Changing a nanobody against a bacterial GDP-mannose pyrophosphatase

The target is a bacterial GDP-mannose pyrophosphatase, an enzyme that cleaves a nucleotide sugar. The sequence used here may represent just one domain.

Target sequence: MIRHPGAAAVVPMLDDPASPDPRVLLIHQFRHAANGFLWEVPAGTLGPEEAPDDCARRELAEEAGMEASRLTRLTTIYTTPGFTDERIHLYLAAGLTPVALAPEADEFITVHEKRWSEVGRMIRTGKIRDGKSLCALMHVNCFVRHA

The binder is a nanobody of 126 residues, with this starting sequence: QVQLVESGGGLVQAGDSLRLSCAASGRTFSDYSMGWFRQALGKEREFVAVIDWSSEIKYYTDSVKGRFTISRDNAKNTVYLQMNSLKPEDTAVYYCARLPPDVIIIRGGSEAVDYWGQGTQVTVSS

Backbone model:
Amino acid sequence: MIRHPGAAAVVPMLDDPASPDPRVLLIHQFRHAANGFLWEVPAGTLGPEEAPDDCARRELAEEAGMEASRLTRLTTIYTTPGFTDERIHLYLAAGLTPVALAPEADEFITVHEKRWSEVGRMIRTGKIRDGKSLCALMHVNCFVRHA
Amino acid sequence: QVQLVESGGGLVQAGDSLRLSCAASGRTFSDYSMGWFRQALGKEREFVAVIDWSSEIKYYTDSVKGRFTISRDNAKNTVYLQMNSLKPEDTAVYYCARLPPDVIIIRGGSEAVDYWGQGTQVTVSS
């Protein structure tokens, strides 16, 4: 068993999730493990003694430049329980307000505004391959938008 | 073909204001996010501000928040940067930028920008 501090991931919705074709923010980020760029939701590792919802808010601000007035827990997933105890806490963020962007050294990230219908096509065609992002996006689709 | 032409730069004193303009040629200006970047002598080009196509979302780098305001007029294909309370450290060449489709933030450098203007010099003396 490999020990892991855990992580939080957040689906940043620009519009009411229940609206016909809401906008969501995705990041497009280079990942060495994939030797290429992946489409992801904002996410990061919990700091020492950091609560998962605080981590979700911090990563939302750092990676997507947003503060949320509402943060809703979706679920918690194990990523690879055969090898590690890593858990990722998944959140939905709404009521988004832009915050000032701090400089990030040597990081290449673009933040994209996507319609939910486009995200659906990206999932169906295999463009989104990051596991935690698929889980979070599909959870919103199934249980927030189509409860 | 898109061309971006900045204007409004110049030499001013600390505490003064300037308004930069960027006129865009070509079609579909209203479909894209627009931004301002700056490059001081001997430094890398850095992000200053961006405004999305709807003007609903505006981002600023921390050092200019509260002092600079980005705006756009889609009828005139123009984006503006109102720079208030200017400081000597704001001295730079300011570049207008058009971001790729659906992009609202570029982190880690300017390499993802679709089109650049030629730049306008802003010099703030003490």

Residues are numbered sequentially along each chain, without an antibody numbering scheme. All structures and binding effects described here are computed, and none has been measured.

The site centers on a target strand running from Phe108 to Lys114. Beside it lie a loop that carries Leu101 and a helix ending in Glu62, Glu63 and Ala64. Nearby, the target's Leu14, Met66 and Pro98 offer a nonpolar surface, with Arg23 at its side.

In the starting model, the binder's CDR3 loop runs along that strand and pairs with it through backbone hydrogen bonds. CDR2 covers the nonpolar surface, and the binder's framework meets the target's Ala100 and Leu101. Each mutant is made from, and compared with, the best design so far, called the incumbent. The starting design is the first incumbent.

1. The binder receives tyrosine in place of Ile106, tyrosine in place of Gly108 and methionine in place of Glu111, all in CDR3. Predicted binding is greatly reduced. In the incumbent, Ile106 only grazes the target's Ile109 and Thr110, Gly108 makes a backbone hydrogen bond with the target's Glu107, and Glu111 has no lasting contact. The mutant cannot be placed reliably on the target. Glycine allows backbone shapes that tyrosine resists, so the loop may be strained, but no single change can be blamed.

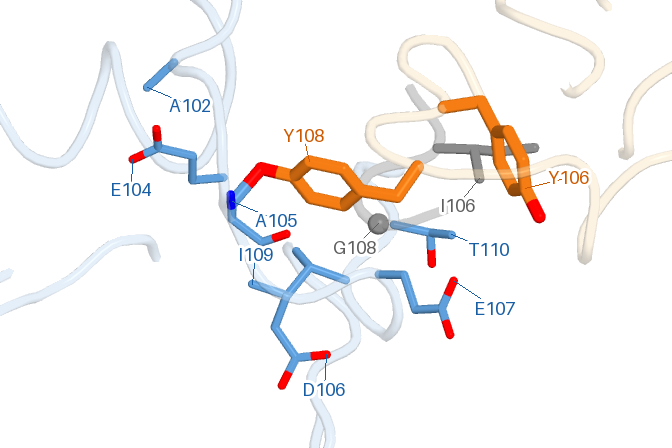
Tyrosines in place of the binder's Ile106 and Gly108, near the target's Glu107, Ile109 and Thr110, with old side chains gray, new ones orange and target residues blue. Each close-up shows one of several predicted models, with close polar atoms joined by dashes; the text counts only contacts that most of the models share.

2. In CDR2, the binder takes tyrosine in place of Ile57. The change is predicted to be very harmful. Isoleucine rests against the target's Leu14 and Met66, whereas the tyrosine mutant has no convincing bound arrangement. This patch probably suits a compact aliphatic group better than a long ring with a polar tip.

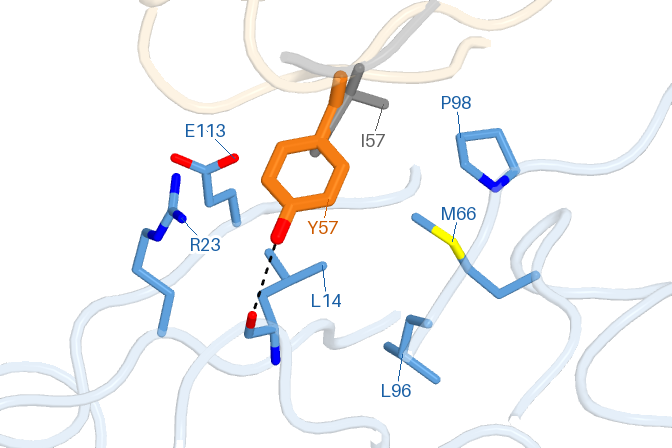
Tyrosine in place of the binder's Ile57, with the target's Leu14, Arg23 and Met66.

3. This mutant has asparagine in place of the binder's Tyr59 and glutamate in place of its Arg107. It comes out far behind in the prediction. Tyr59 lies against the target's Gly65, Pro98 and Leu101 and hydrogen-bonds to the backbone of Ala64. Arg107 donates a hydrogen bond to the backbone of the target's Glu62, and both pairs with and leans on its Ile109. No dependable complex emerges for the mutant. Asparagine gives up the ring, and glutamate brings negative charge toward an acidic helix. Either could account for the loss.

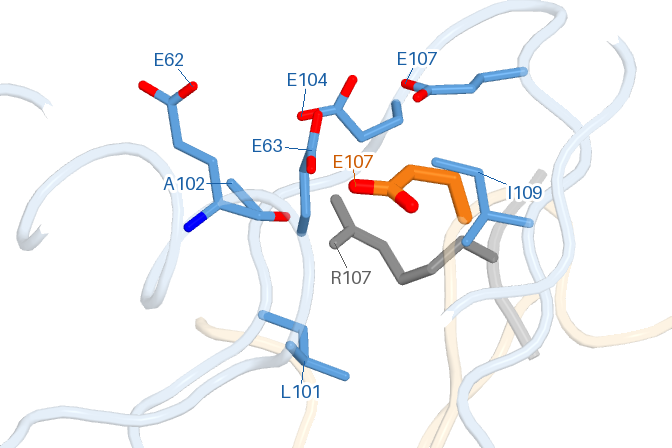
Glutamate in place of the binder's Arg107, laid onto the earlier design's pose near the target's Glu62, Glu63 and Ile109.

4. The binder gets tyrosine in place of Lys58, leucine in place of Ile104 and valine in place of Arg107. Predicted affinity is much lower. Lys58 merely brushes the target's Pro98, but Ile104 meets the target's Val111 with both backbone and side chain. Valine also lacks arginine's means of hydrogen bonding to the target's Glu62. The mutant's position on the target is uncertain, so the contributions cannot be separated here.

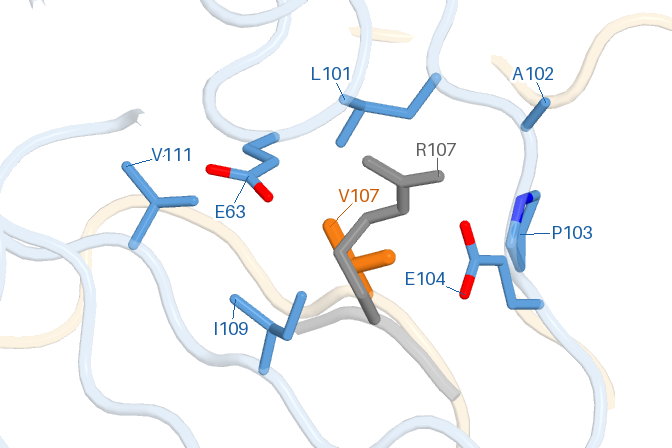
Valine in place of the binder's Arg107, among the target's Glu63, Leu101, Ile109 and Val111.

5. The only change is arginine in place of the binder's Ile106. The mutant is markedly inferior by the score, and its binding mode is unresolved. The isoleucine's faint contact with the target's Ile109 and Thr110 does not explain so large an effect. It may instead help to shape CDR3. A position with little target contact is not necessarily free to vary.

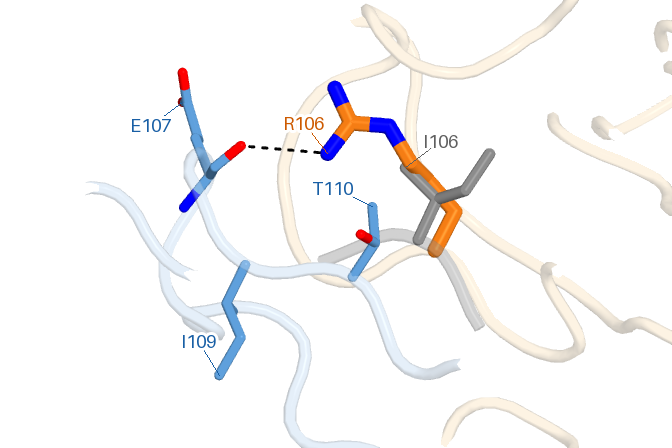
Arginine in place of the binder's Ile106, beside the target's Glu107, Ile109 and Thr110.

6. Here the binder carries methionine in place of Lys58, asparagine in place of Ile105 and phenylalanine in place of Arg107. The combination is predicted to be strongly harmful, and it yields no trustworthy model of the complex. In the incumbent, Ile105 sits against the target's Leu101 and Val111, nonpolar neighbors that offer little to an amide. Phenylalanine, meanwhile, cannot supply the side-chain hydrogen bond to the target's Glu62. Both are plausible costs, though neither is tested alone.

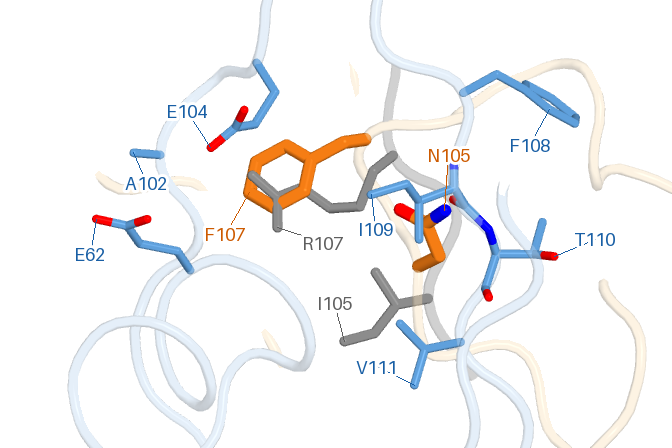
Phenylalanine and asparagine in place of the binder's Arg107 and Ile105, laid onto the earlier design's pose near the target's Glu62, Ile109 and Val111.

7. Leucine in place of the binder's Ile104 is now tried by itself. Predicted binding is sharply reduced. Where isoleucine pairs with and presses against the target's Val111, its isomer leaves the nanobody without a credible placement. Isoleucine branches next to the backbone, which favors extended strands, so both its shape and its conformational preference may matter. This change alone would be enough to explain the outcome of mutant 4.

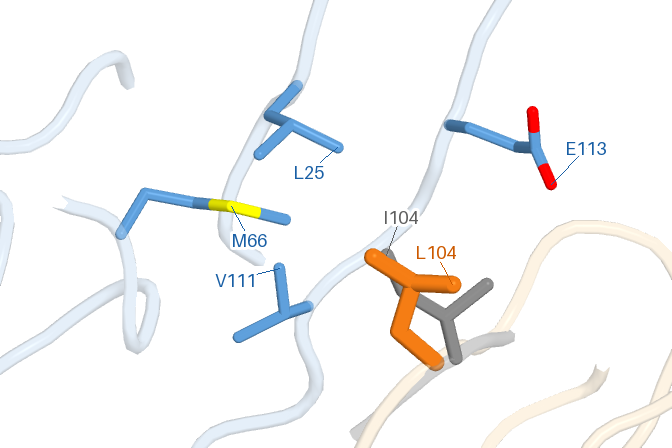
Leucine in place of the binder's Ile104, with the target's Leu25, Met66, Val111 and Glu113.

8. The binder takes tyrosine in place of Arg107. The mutant comes out far ahead in the prediction. Tyrosine keeps the hydrogen bond to the backbone of the target's Glu62, along with the pairing and packing at Ile109. It adds a hydrogen bond to the backbone of Glu63 and lies against Glu63, Leu101 and Val111 of the target. The likely advantage is a ring that fills nonpolar space while its hydroxyl reaches the end of the helix. This mutant becomes the incumbent.

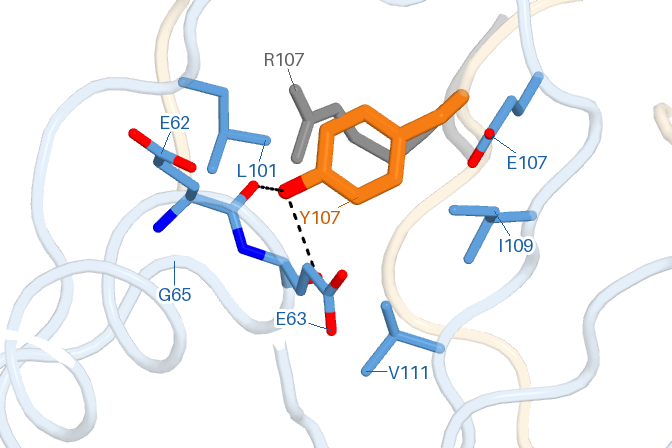
Tyrosine in place of the binder's Arg107, among the target's Glu62, Glu63, Leu101, Ile109 and Val111.

9. Phenylalanine goes in place of the binder's Pro101, and threonine in place of its Asp102. Predicted affinity is far lower. The proline hardly touches the target's His112. The aspartate, however, hydrogen-bonds to His112, pairs with the backbone of Glu113 and forms a salt bridge with Lys114, all on the target strand. The mutant finds no well-defined seat. Losing the charge, losing proline's rigidity or adding a bulky ring could each contribute.

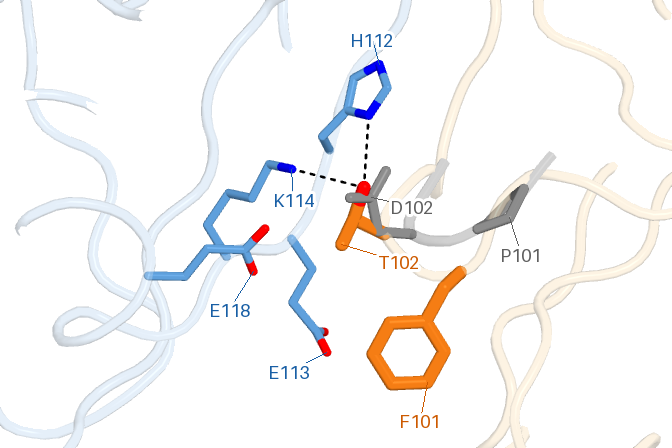
Phenylalanine and threonine in place of the binder's Pro101 and Asp102, near the target's His112, Glu113 and Lys114.

10. This mutant has arginine in place of the binder's Ile105. The change is predicted to be severely harmful. In the incumbent, isoleucine nestles among the target's Ala64, Leu101 and Val111 and pairs with the backbone of Val111. With arginine, the modelled complex is unreliable. A long, charged side chain is probably hard to accommodate in this nonpolar recess.

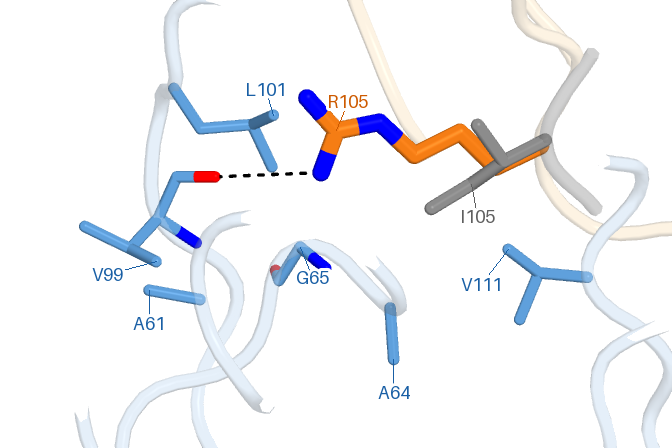
Arginine in place of the binder's Ile105, with the target's Ala64, Leu101 and Val111.

11. The binder receives leucine in place of Val103. The mutant falls well behind in the prediction. Valine lies against the target's Thr110 and His112, and no clear bound arrangement is found with leucine. As at binder position 104, a side chain branched next to the backbone gives way to one branched farther out, which may disturb the strand pairing or simply fit less well.

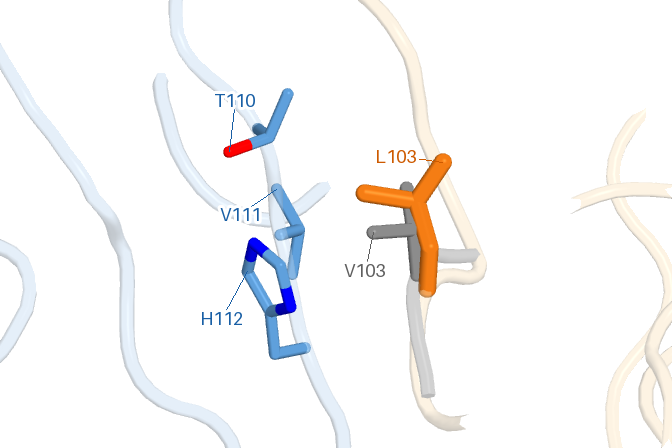
Leucine in place of the binder's Val103, beside the target's Thr110, Val111 and His112.

12. The changes are asparagine in place of the binder's Asp52 and leucine in place of its Ser110. Predicted binding is improved. Aspartate sits close to the like-charged Glu113 of the target, whereas asparagine hydrogen-bonds to it. The binder's Trp53 also moves from packing against Glu113 to hydrogen bonding with it, and its Phe47 and Tyr107 gain contact with the target's Pro103. Neither residue at binder position 110 touches the target steadily. Relief of charge repulsion is the likeliest explanation, although the changes are not tested apart. Both pass into the new incumbent.

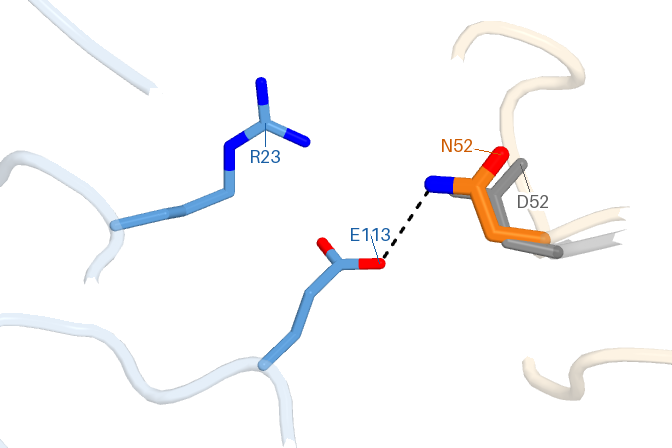
Asparagine in place of the binder's Asp52, with the target's Arg23 and Glu113.

13. The binder takes phenylalanine in place of Tyr59, leucine in place of Ile105 and arginine in place of Tyr107. The mutant is superior by the score. Phe59 loses the hydrogen bond to the target's Ala64, but keeps the ring's contacts and adds Met66. Leu105 stays against the target's Leu101 and Val111, though no longer against Ala64. Arg107 gives up tyrosine's packing and hydrogen-bonds to the backbones of the target's Glu62 and Ala102. Elsewhere, the binder's Thr61 and Asp62 gain hydrogen bonds to the backbone of the target's Leu101, while Asn52 and Trp53 lose theirs to Glu113, and Phe47 leaves Pro103. The binder seems to settle differently against the target loop, so this does not show that arginine alone beats tyrosine. All three changes are carried forward.

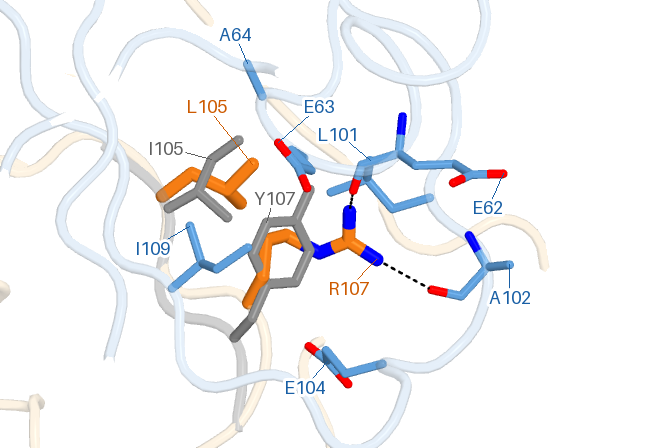
Arginine and leucine in place of the binder's Tyr107 and Ile105, near the target's Glu62, Leu101, Ala102 and Ile109.

14. This mutant has serine in place of the binder's Asp102, valine in place of Leu105 and tyrosine in place of Arg107. Predicted affinity is lower. Serine hydrogen-bonds to the target's His112 and Lys114 but cannot form the salt bridge. Valine keeps leucine's partners, and tyrosine regains its packing while losing the bond to the target's Ala102. The binder's Asn52 recovers its bond to the target's Glu113, but its Asp62 slips from the target's Leu101 to Ala100. The lost salt bridge and looser hold on the loop may outweigh the gains. The incumbent stays.

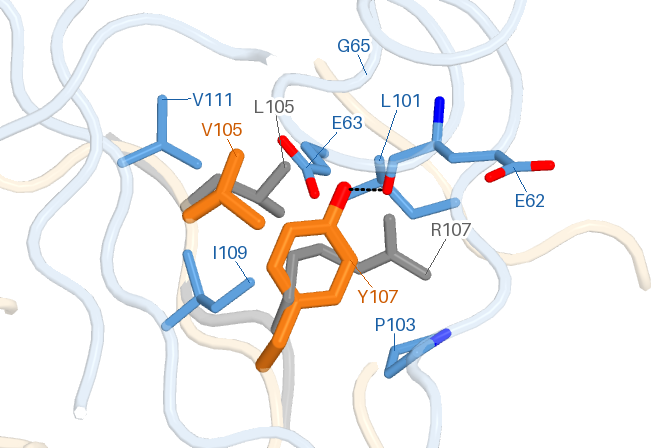
Tyrosine and valine in place of the binder's Arg107 and Leu105, among the target's Glu62, Leu101, Pro103 and Val111.

15. The binder gets glycine in place of Leu105, leucine in place of Arg107 and serine in place of Gly108. Predicted binding is greatly reduced. Glycine still pairs with the target's Val111, but the side-chain packing there and on Leu101 disappears. Leu107 touches the target's Glu63, Leu101 and Ile109 without arginine's bonds to Glu62 and Ala102. Ser108 adds hydrogen bonds to the backbones of the target's Glu107 and Phe108, while the binder's Thr61 and Asp62 let go of the target's Leu101. The new bonds apparently cannot make up for the emptied recess and lost anchors.

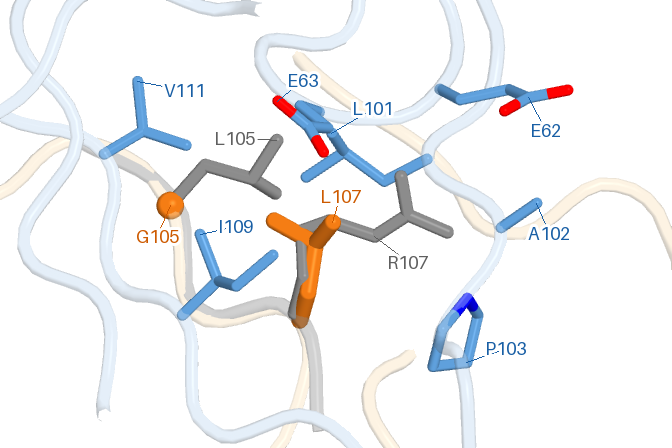
Leucine and glycine in place of the binder's Arg107 and Leu105, near the target's Glu62, Leu101, Ile109 and Val111.

The best design overall is mutant 13, with this sequence: QVQLVESGGGLVQAGDSLRLSCAASGRTFSDYSMGWFRQALGKEREFVAVINWSSEIKFYTDSVKGRFTISRDNAKNTVYLQMNSLKPEDTAVYYCARLPPDVILIRGGLEAVDYWGQGTQVTVSS

It differs from the start by Asn52, Phe59, Leu105 and Leu110, with position 107 back at arginine. It comes out far ahead of the starting design in the prediction, and its interface is modelled with confidence.

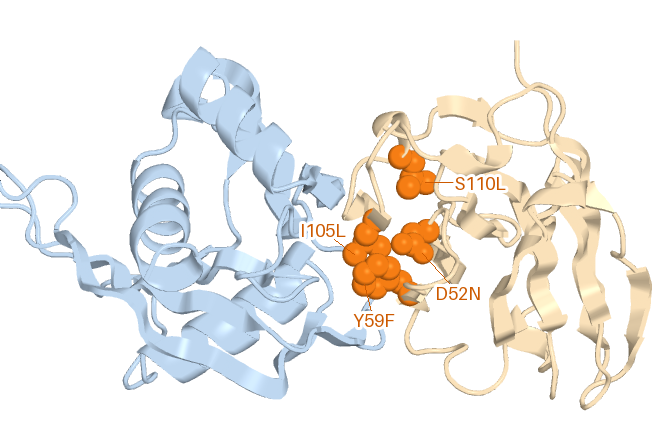
The whole final complex, with the target pale blue, the binder pale orange and the side chains that differ from the start as orange spheres.

For this target, the predictions favor a CDR3 that pairs with the backbone at Ile109, Val111 and Glu113. On the binder, that means keeping Val103, Ile104 and Ile106, and offering Asp102 to the target's His112 and Lys114. Binder position 105 is best served by leucine or isoleucine against the target's Leu101 and Val111. Position 107 does best with arginine or tyrosine, which can both hydrogen-bond to the backbone of the target's Glu62.

Outside CDR3, the predictions favor the binder's Ile57 on the target's Leu14 and Met66, and an aromatic ring at position 59, whose hydroxyl appears dispensable. Neutral asparagine at binder position 52 seems preferable near the target's Glu113. The best model also retains the salt bridge from the binder's Glu56 to the target's Arg23, and holds the target's Leu101 with framework residues 47 and 60 to 62.

The binder changes to avoid, by these predictions, are leucine at 103 or 104, tyrosine at 57, and arginine at 105 or 106. On weaker evidence from combined changes, they also disfavor removing the charge at 102, replacing Gly108, putting a tiny or polar residue at 105, and putting an acidic or purely nonpolar one at 107.